What a DtxR-type helix-turn-helix domain asks of a small binder

The target is a DtxR-type helix-turn-helix domain from a Bacillota protein, a member of a family best known for metal-responsive transcription regulators.

Target sequence: MKQKKTVEDYLKAIYTISKRKKVHGADIAAELKVSRPTVSVALRVLSEEGYLFLDDKTREVHLTDRGNEIAEEICERHDTVRKLLVGLGVDEETASADACEIEHLISAESYEAFKALIRSKK

The site is built mostly from helices. Val7, Val41, Ala42, Val45 and Leu46 offer a greasy surface, with Tyr10 and Pro37 nearby. Around them sit polar and charged residues: Gln3, Lys4, Thr38, Arg44, Glu48 and Glu49, plus Arg59 on a strand and Tyr51 in a loop. A binder therefore has to satisfy both oil and charge.

The binder is a 63-residue, three-helix miniprotein.

Starting design: NIYRKLFYFEKIKELIEEAKKGSGEKSREALRLFDEFLERVENGDVSDDDFEEAYYEIKRVLA

Backbone model:
Amino acid sequence: MKQKKTVEDYLKAIYTISKRKKVHGADIAAELKVSRPTVSVALRVLSEEGYLFLDDKTREVHLTDRGNEIAEEICERHDTVRKLLVGLGVDEETASADACEIEHLISAESYEAFKALIRSKK
Amino acid sequence: NIYRKLFYFEKIKELIEEAKKGSGEKSREALRLFDEFLERVENGDVSDDDFEEAYYEIKRVLA
């Protein structure tokens, strides 16, 4: 579902940005290439559903434990798929773009198979 | 339901892009309604039904 990918992309973006700076709506808008009003609505909706919260004064974005767990899983899936594709000879830019789509679509069964394949090669 | 809210918000954005291409009272009213909706969302005063209602209200104005 497109909306599932949207939710997971926001959580992944917030997680990724937080490793290098405090996260605000402008950072997310730049990362995802969407308008500031779009980010504002998404953040409010995600906050109401318990994935993140906004500091009322600074507007800094913080993942809840639930949001962080989802973001970590998506990042792991991204990394696994990207490494697999690069290892098969796919260009890094192509591998990253494809991983960004596959990470939301792939079943748990198929993902575990991908992880097992990577482990067997190391 | 987060997925329902996001679904209708995408639909609203599509209508607003159409409204921005036009001129006249219908377009101005749609944009005004959109601004009001954004303010309500920012204030945390919107439900699933509010997203759907905003979509149909803006759609009707542009009809």

In its model, helix 1 does most of the work. Ile2, Tyr3, Lys5, Phe7, Phe9 and Lys13 all meet the target, helped by Val41 and Glu42 on helix 2 and Phe51 on helix 3. Both the structures and the binding outcomes here are computed, not measured, so read every effect as a prediction. Each trial edits the best design so far, and edited residues are always the binder's.

Problem: The first trial changes phenylalanine 7 to tyrosine. On helix 1, Phe7 rests against the target's Gln3. Does a hydroxyl on that ring matter?

Solution: The edit is predicted to be neutral, and the starting design stays in place. Tyr7 still rests against Gln3, probably because the aromatic ring is kept.

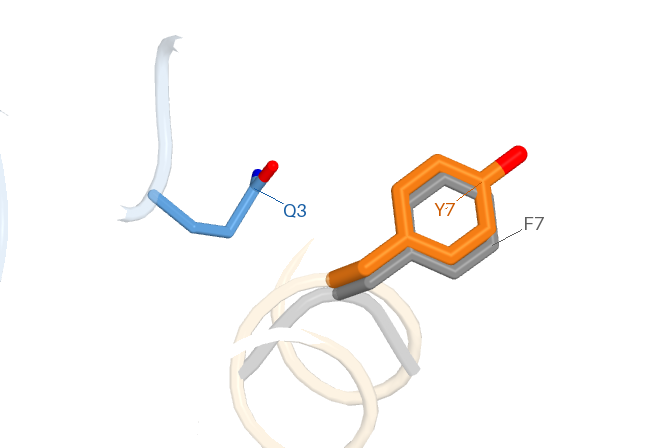
Phenylalanine 7 to tyrosine, with the old side chain in gray, the new one in orange and the target's Gln3 in blue. Only one of the repeated predictions is pictured each time, with dashes for its possible hydrogen bonds; the text goes by what most predictions agree on, which may be fewer bonds.

Problem: This trial combines asparagine 1 to threonine, isoleucine 2 to phenylalanine, tyrosine 3 to histidine and valine 46 to serine. Ile2 packs against the target's Val7, Val45, Leu46, Glu49 and Tyr51; Tyr3 covers Gln3, Lys4 and Val7; Asn1 and Val46 only graze Glu49 and Glu48. Can the end of helix 1 be rebuilt this way?

Solution: Predicted affinity is lower, and the set is dropped. Phe2 shifts toward Tyr10 and Ala42 and leaves Glu49 and Tyr51, while His3 keeps only a contact with Thr6. The smaller His3 may cover less surface, but the four edits can't be separated.

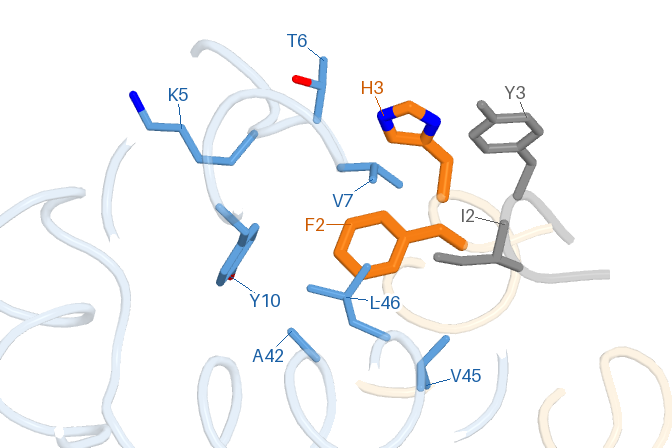
Isoleucine 2 to phenylalanine and tyrosine 3 to histidine, near the target's Val7, Tyr10, Ala42, Val45 and Leu46.

Problem: Valine 46 to isoleucine adds one carbon to a loop residue that only grazes the target's Glu48. Is there room for it, and any use?

Solution: The edit is computed to be favorable, and it is carried forward. Ile46 now packs against Glu48, which fits a longer side chain reaching further. Elsewhere, Leu38 meets the target's Pro37 and Glu42 gains a salt bridge with Arg44, though a backbone hydrogen bond from the binder's Val41 to Arg44 disappears.

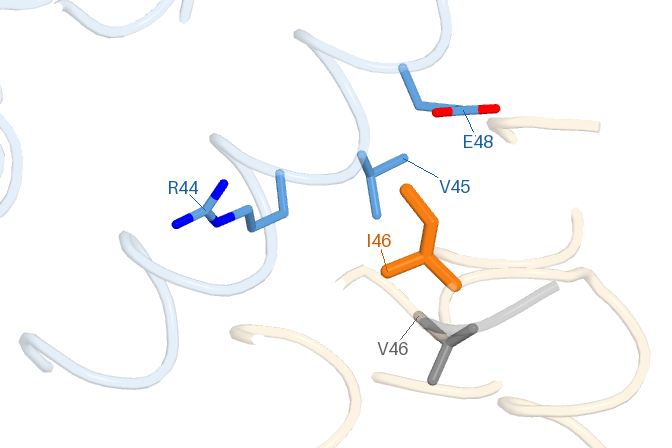
Valine 46 to isoleucine, beside the target's Arg44, Val45 and Glu48.

Problem: Phenylalanine 7 to tyrosine returns, now with Ile46 present. Phe7 still packs on the target's Gln3. Does the new background change the answer?

Solution: Predicted affinity is essentially unchanged, so the best design so far keeps Phe7. Tyr7 touches Gln3 more lightly, with no evident cost. The position seems to accept either ring.

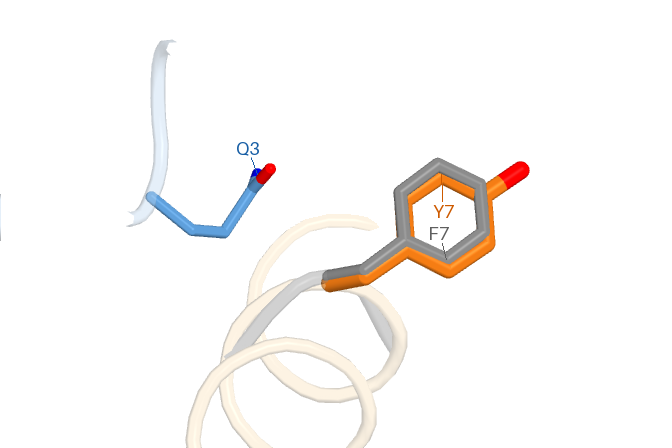
Phenylalanine 7 to tyrosine in the Ile46 background, with the target's Gln3.

Problem: This trial pairs lysine 13 to alanine with phenylalanine 34 to tyrosine. Lys13, on helix 1, makes a hydrogen bond to the target's Thr38; Phe34, on helix 2, has no steady target contact. What happens when both change?

Solution: The pair is expected to hurt badly and is set aside. The model no longer places the binder reliably, so there are no new contacts to interpret. Alanine cannot replace the lysine's side-chain hydrogen bond, but this trial alone doesn't say which edit is responsible.

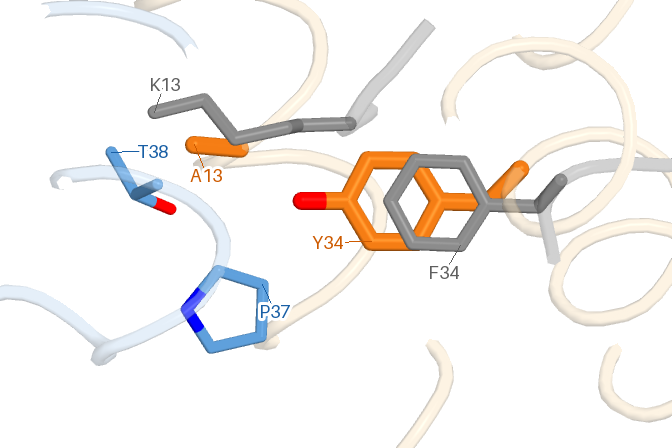
Lysine 13 to alanine and phenylalanine 34 to tyrosine, near the target's Pro37 and Thr38.

Problem: Leucine 31 to phenylalanine comes together with isoleucine 46 to valine. Leu31, on helix 2, has no steady target contact, while Ile46 packs against the target's Glu48. Can the loop give up its extra carbon if helix 2 gains an aromatic?

Solution: Predicted affinity is lower, and neither edit is kept. Val46 falls back to grazing Glu48, Phe31 finds no target contact, and the salt bridge between Glu42 and the target's Arg44 is lost. The shorter side chain at 46 is a plausible contributor, though the pairing leaves that open.

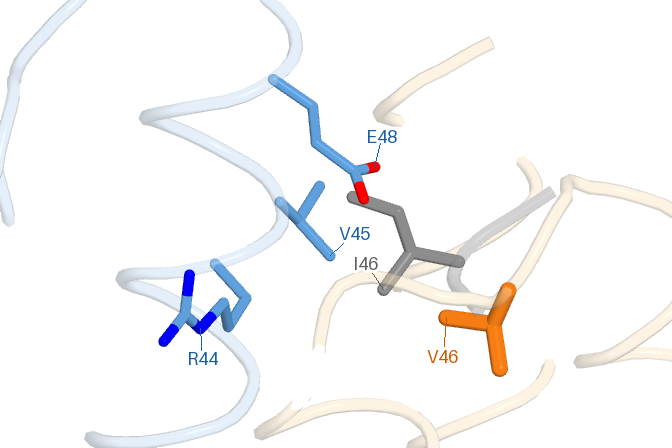
Isoleucine 46 to valine, with the target's Arg44, Val45 and Glu48.

Problem: Tyrosine 3 to glutamate puts a negative charge where an aromatic ring covers the target's Met1, Gln3, Lys4 and Val7. With a lysine so close, could charge stand in for the ring?

Solution: The edit is predicted to be strongly deleterious, and Tyr3 stays. Glu3 keeps only Gln3, and Phe51 loses its contact with Val45. Any attraction to Lys4 apparently doesn't make up for the lost aromatic surface.

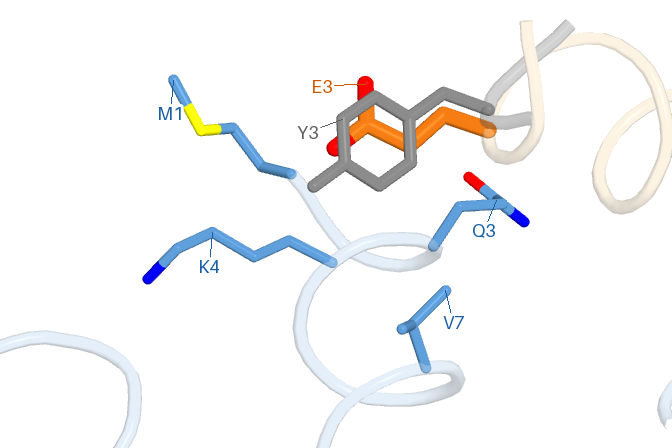
Tyrosine 3 to glutamate, with the target's Met1, Gln3, Lys4 and Val7.

Problem: Lysine 13 to alanine is now tried alone, removing the side chain that hydrogen-bonds to the target's Thr38. Is that one interaction important here?

Solution: By prediction it is: the edit is computed to be highly unfavorable, and Lys13 remains. Again the binder has no dependable placement. This shows that the alanine is enough by itself to cause a large loss in this background, probably through the missing polar contact.

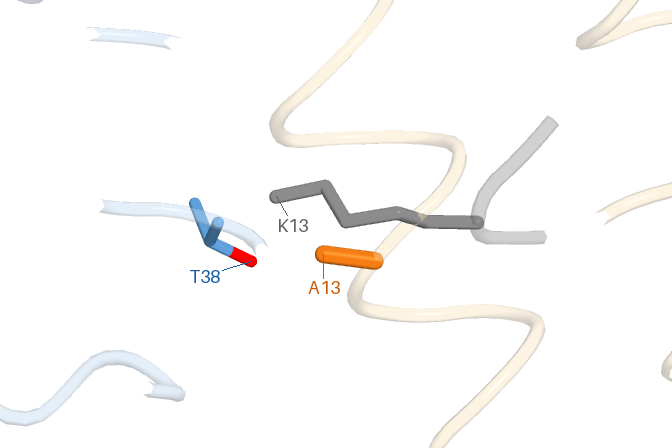
Lysine 13 to alanine, beside the target's Thr38.

Problem: Tyrosine 3 to proline is joined by lysine 5 to tryptophan. Tyr3 covers the target's Met1, Gln3, Lys4 and Val7; Lys5 packs on Val45 and forms a salt bridge with Glu49. Would a large aromatic at 5 serve this surface?

Solution: The pair is expected to hurt severely, and it is discarded. No reliable pose emerges. Proline is a poor fit within a helix, and tryptophan cannot form the salt bridge, so either edit could be to blame.

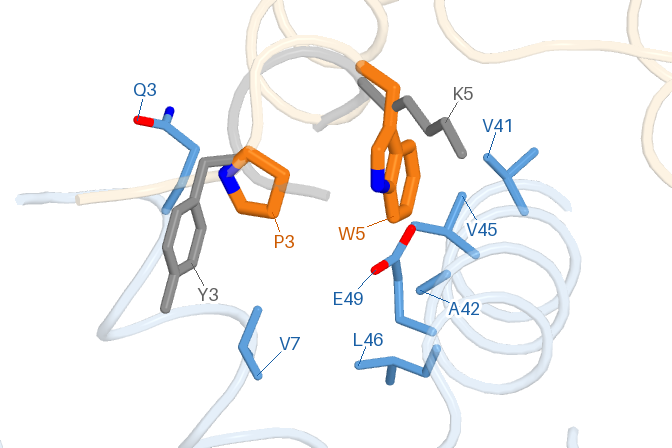
Lysine 5 to tryptophan and tyrosine 3 to proline, laid onto the earlier design's pose, near the target's Gln3, Val7, Val45 and Glu49.

Problem: Four edits come together: phenylalanine 9 to tyrosine, lysine 13 to aspartate, valine 41 to serine and glutamate 42 to serine. Phe9 packs on the target's Thr38 and Val41, Lys13 hydrogen-bonds to Thr38, the binder's Val41 packs on the target's Val41 and Arg44, and Glu42 hydrogen-bonds to Ser40 and bridges Arg44 and Arg59. Can this side of the interface become more polar?

Solution: Predicted affinity is far lower, and the best design so far is unchanged. The placement becomes unreliable. Losing greasy surface and a negative charge facing two arginines would be a likely cost, but the edits can't be ranked against one another.

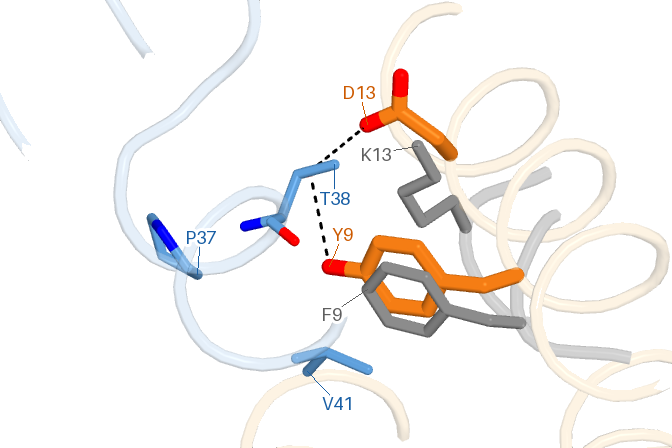
Phenylalanine 9 to tyrosine and lysine 13 to aspartate, near the target's Pro37, Thr38 and Val41.

Problem: Another set combines tyrosine 3 to glutamate, phenylalanine 9 to tyrosine, lysine 13 to tyrosine and phenylalanine 51 to histidine. Tyr3 covers the target's Met1, Gln3, Lys4 and Val7, Phe9 packs on Thr38 and Val41, Lys13 hydrogen-bonds to Thr38, and Phe51 packs on Val41 and Val45. How does the interface take it?

Solution: The set is predicted to be strongly deleterious and goes no further. No trustworthy pose remains. Glutamate 3 was costly alone, so it may contribute; the other three shares are unknown.

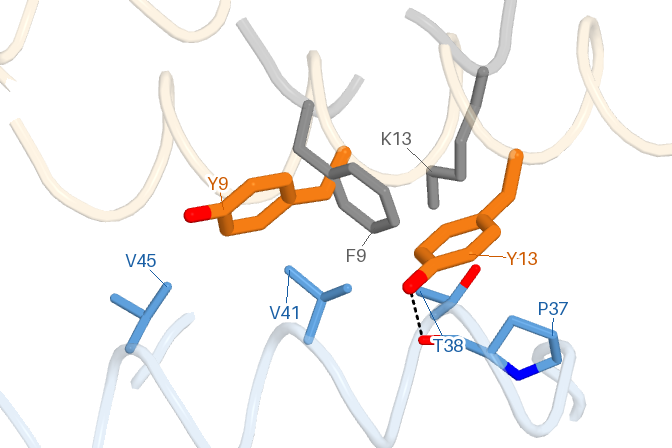
Phenylalanine 9 to tyrosine and lysine 13 to tyrosine, with the target's Pro37, Thr38, Val41 and Val45.

Problem: Tyrosine 3 to arginine swaps the ring over the target's Met1, Gln3, Lys4 and Val7 for a long, positive side chain. Is reach enough?

Solution: The edit is computed to be very unfavorable, and Tyr3 is retained. The model finds no dependable pose. A positive charge close to Lys4 is a likely difficulty, on top of the missing ring.

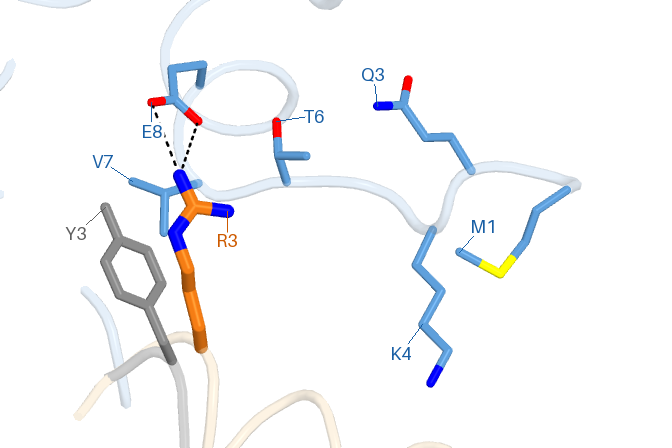
Tyrosine 3 to arginine, near the target's Met1, Gln3, Lys4, Thr6, Val7 and Glu8.

Problem: Tyrosine 3 to leucine keeps a greasy side chain but removes the ring and hydroxyl that sit over the target's Met1, Gln3, Lys4 and Val7. Is plain hydrophobicity sufficient?

Solution: Predicted affinity drops sharply, so the edit is rejected. Leu3 touches only Gln3, perhaps because it is smaller than tyrosine.

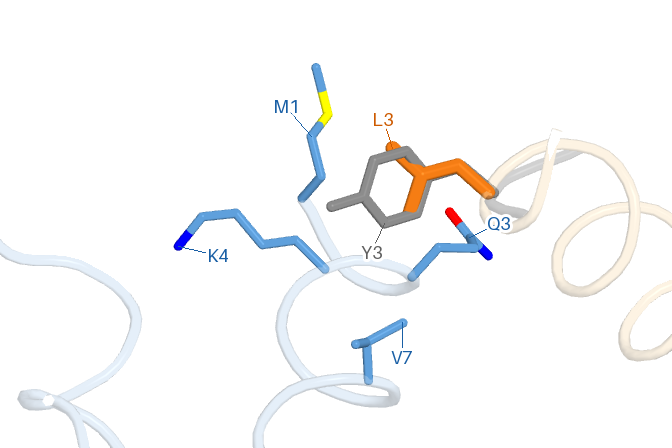
Tyrosine 3 to leucine, with the target's Met1, Gln3, Lys4 and Val7.

Problem: Leucine 6 to phenylalanine is paired with glutamate 39 to arginine. Leu6, on helix 1, packs on the target's Gln3; Glu39, on helix 2, has no steady target contact. What can a larger residue at 6 reach?

Solution: The pair is predicted to be beneficial and is carried forward. Phe6 now packs on Gln3, Thr6, Val7, Ala42, Val45 and Leu46, consistent with a bulky aromatic suiting a greasy surface. Arg39 still touches nothing steadily, but its share was not tested separately. Some Glu42 contacts, with Ser40 and Arg44, are lost.

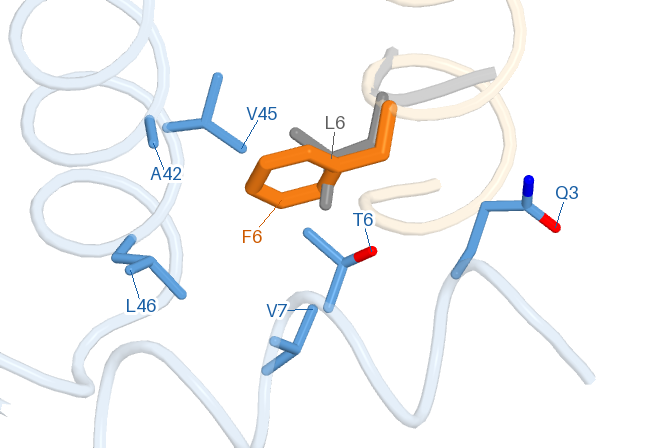
Leucine 6 to phenylalanine, among the target's Gln3, Thr6, Val7, Ala42, Val45 and Leu46.

Problem: Phenylalanine 34 to tyrosine is now tried alone. Phe34 has no steady target contact. Can an edit away from the interface matter?

Solution: It is expected to help, and Tyr34 joins the best design so far. Tyr34 makes no steady target contact either. Glu42 regains its hydrogen bond to the target's Ser40 and its salt bridge with Arg44, but the contacts don't show how the edit would cause this.

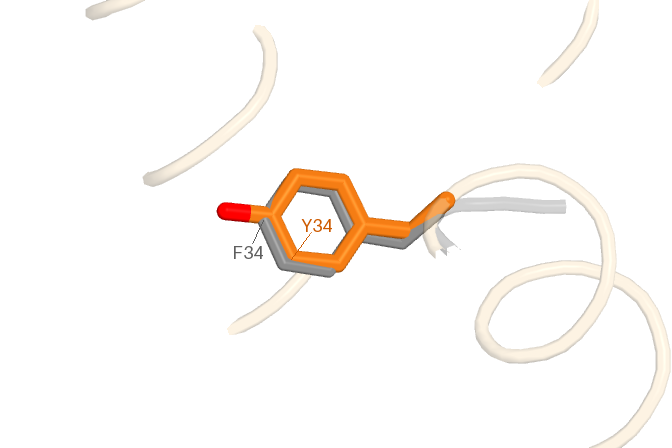
Phenylalanine 34 to tyrosine, with no target residue close enough to be drawn.

Problem: Four helix 1 edits arrive together: phenylalanine 7 to tyrosine, phenylalanine 9 to isoleucine, lysine 13 to alanine and glutamate 17 to alanine. Phe7 packs on the target's Gln3, Phe9 on Thr38 and Val41, Lys13 now only grazes Thr38, and Glu17 has no steady contact. Does this background tolerate them?

Solution: Predicted affinity is higher, and all four are carried forward. Ile9 keeps Val41, Tyr7 keeps Gln3, and Ala13 still grazes Thr38. Phe6 adds Tyr10, Tyr34 reaches Pro37 and Phe37 reaches Val41. With Lys13 already contributing little, its loss may cost less than before; which edit helps is unresolved.

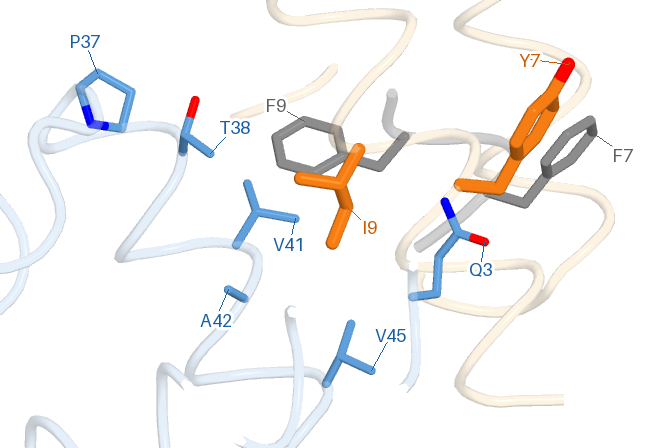
Phenylalanine 9 to isoleucine and phenylalanine 7 to tyrosine, near the target's Gln3, Pro37, Thr38, Val41, Ala42 and Val45.

Problem: Tyrosine 3 to leucine returns in this much-changed background, where Tyr3 packs on the target's Gln3, Lys4 and Val7. Has the ring become dispensable?

Solution: The edit is again predicted to be strongly deleterious, and Tyr3 stays. Leu3 has no steady target contact, Phe6 loses Gln3, and Glu42 loses its salt bridge with Arg44. The smaller, nonpolar side chain seems a poor substitute here too.

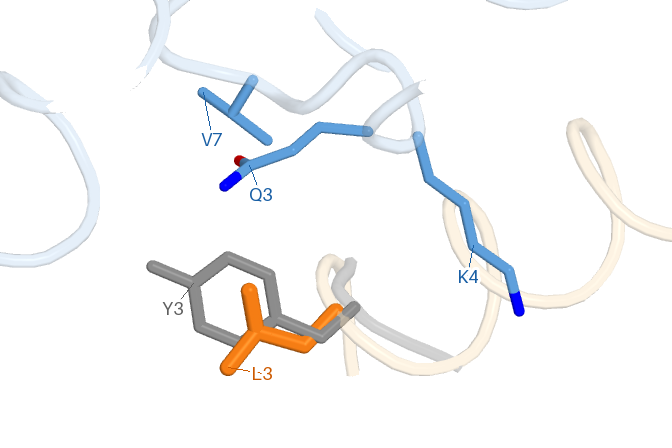
Tyrosine 3 to leucine in the later background, with the target's Gln3, Lys4 and Val7.

Problem: Glutamate 10 to alanine removes a helix 1 side chain that hydrogen-bonds to the target's Gln3. Is that polar contact worth keeping?

Solution: Predicted affinity is lower, so Glu10 is kept. Ala10 has no steady contact, and Phe6 also loses Gln3. Ile2 regains Val45 and Tyr3 gains a hydrogen bond to the target's Glu8, apparently without compensating. Alanine's inability to make the side-chain hydrogen bond is the simplest explanation.

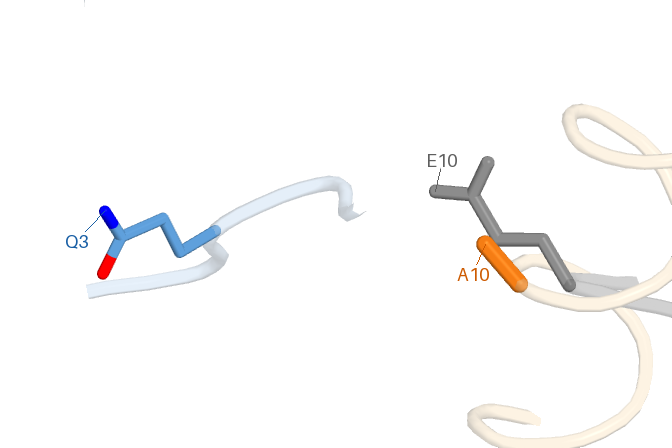
Glutamate 10 to alanine, beside the target's Gln3.

Problem: Isoleucine 2 to methionine is combined with phenylalanine 6 to leucine. Ile2 packs on the target's Val7, Glu49 and Tyr51; Phe6 spans Gln3, Thr6, Val7, Tyr10, Ala42, Val45 and Leu46. Can a flexible residue at 2 offset a smaller one at 6?

Solution: The pair is computed to be highly unfavorable and is not adopted. Met2 adds Val45, but Leu6 retains only Ala42 and Val45. The reduced bulk at 6 is a likely factor, though the edits were not separated.

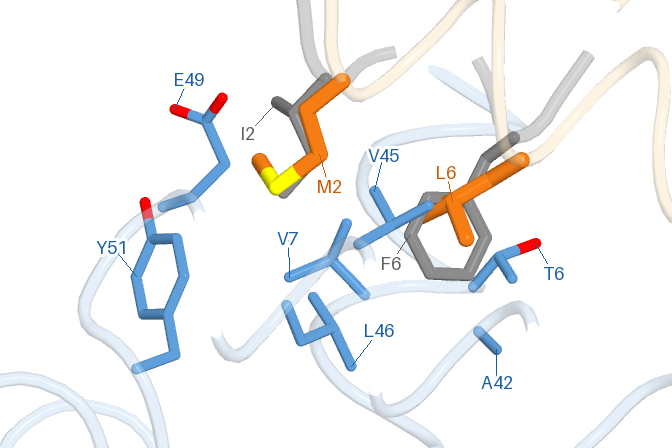
Phenylalanine 6 to leucine and isoleucine 2 to methionine, near the target's Thr6, Val7, Ala42, Val45, Leu46, Glu49 and Tyr51.

The best design overall is therefore the one that entered that last trial, with predicted affinity far higher than the starting design's. It carries Phe6, Tyr7, Ile9, Ala13, Ala17, Tyr34, Arg39 and Ile46.

Final design: NIYRKFYYIEKIAELIAEAKKGSGEKSREALRLYDEFLRRVENGDISDDDFEEAYYEIKRVLA

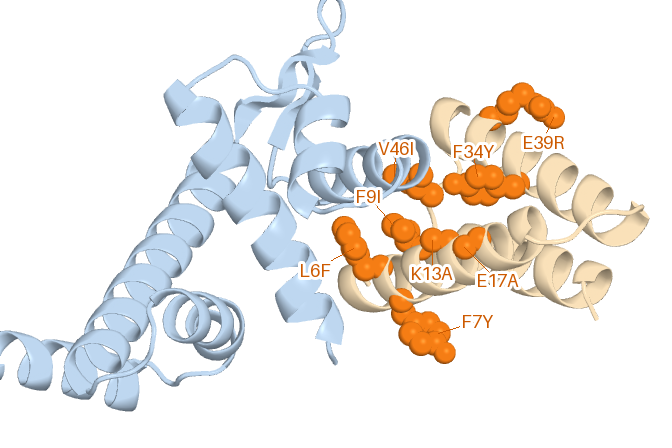
The whole final complex, with the target in pale blue, the binder in pale orange and the side chains that differ from the start as orange spheres.

What does this target want from a binder? The predictions favor a helix 1 that presents aromatic bulk and well-placed polarity together. Position 3 is the clearest case: keep tyrosine, since glutamate, arginine and leucine each carry a large predicted cost alone, and histidine and proline appear only in losing combinations. Position 6 appears to want phenylalanine over the target's Val7, Ala42, Val45 and Leu46, although both tests of it included a second edit. Position 7 accepts phenylalanine or tyrosine, and position 10 favors glutamate, facing Gln3.

Around the edges, isoleucine at 46 is favored over valine beside Glu48, and tyrosine at 34 helps even without an obvious contact of its own. Keeping Lys5 opposite Glu49, and Glu42 opposite Arg44, makes sense by charge, but their replacements were tested only in groups. Position 9 works as isoleucine in a winning set, while tyrosine there appears only in losing ones.

Position 13 teaches caution: alanine is very costly early on, yet acceptable later alongside other changes. The predictions advise against shrinking or charging position 3, trimming Phe6, or treating any single verdict as independent of its background.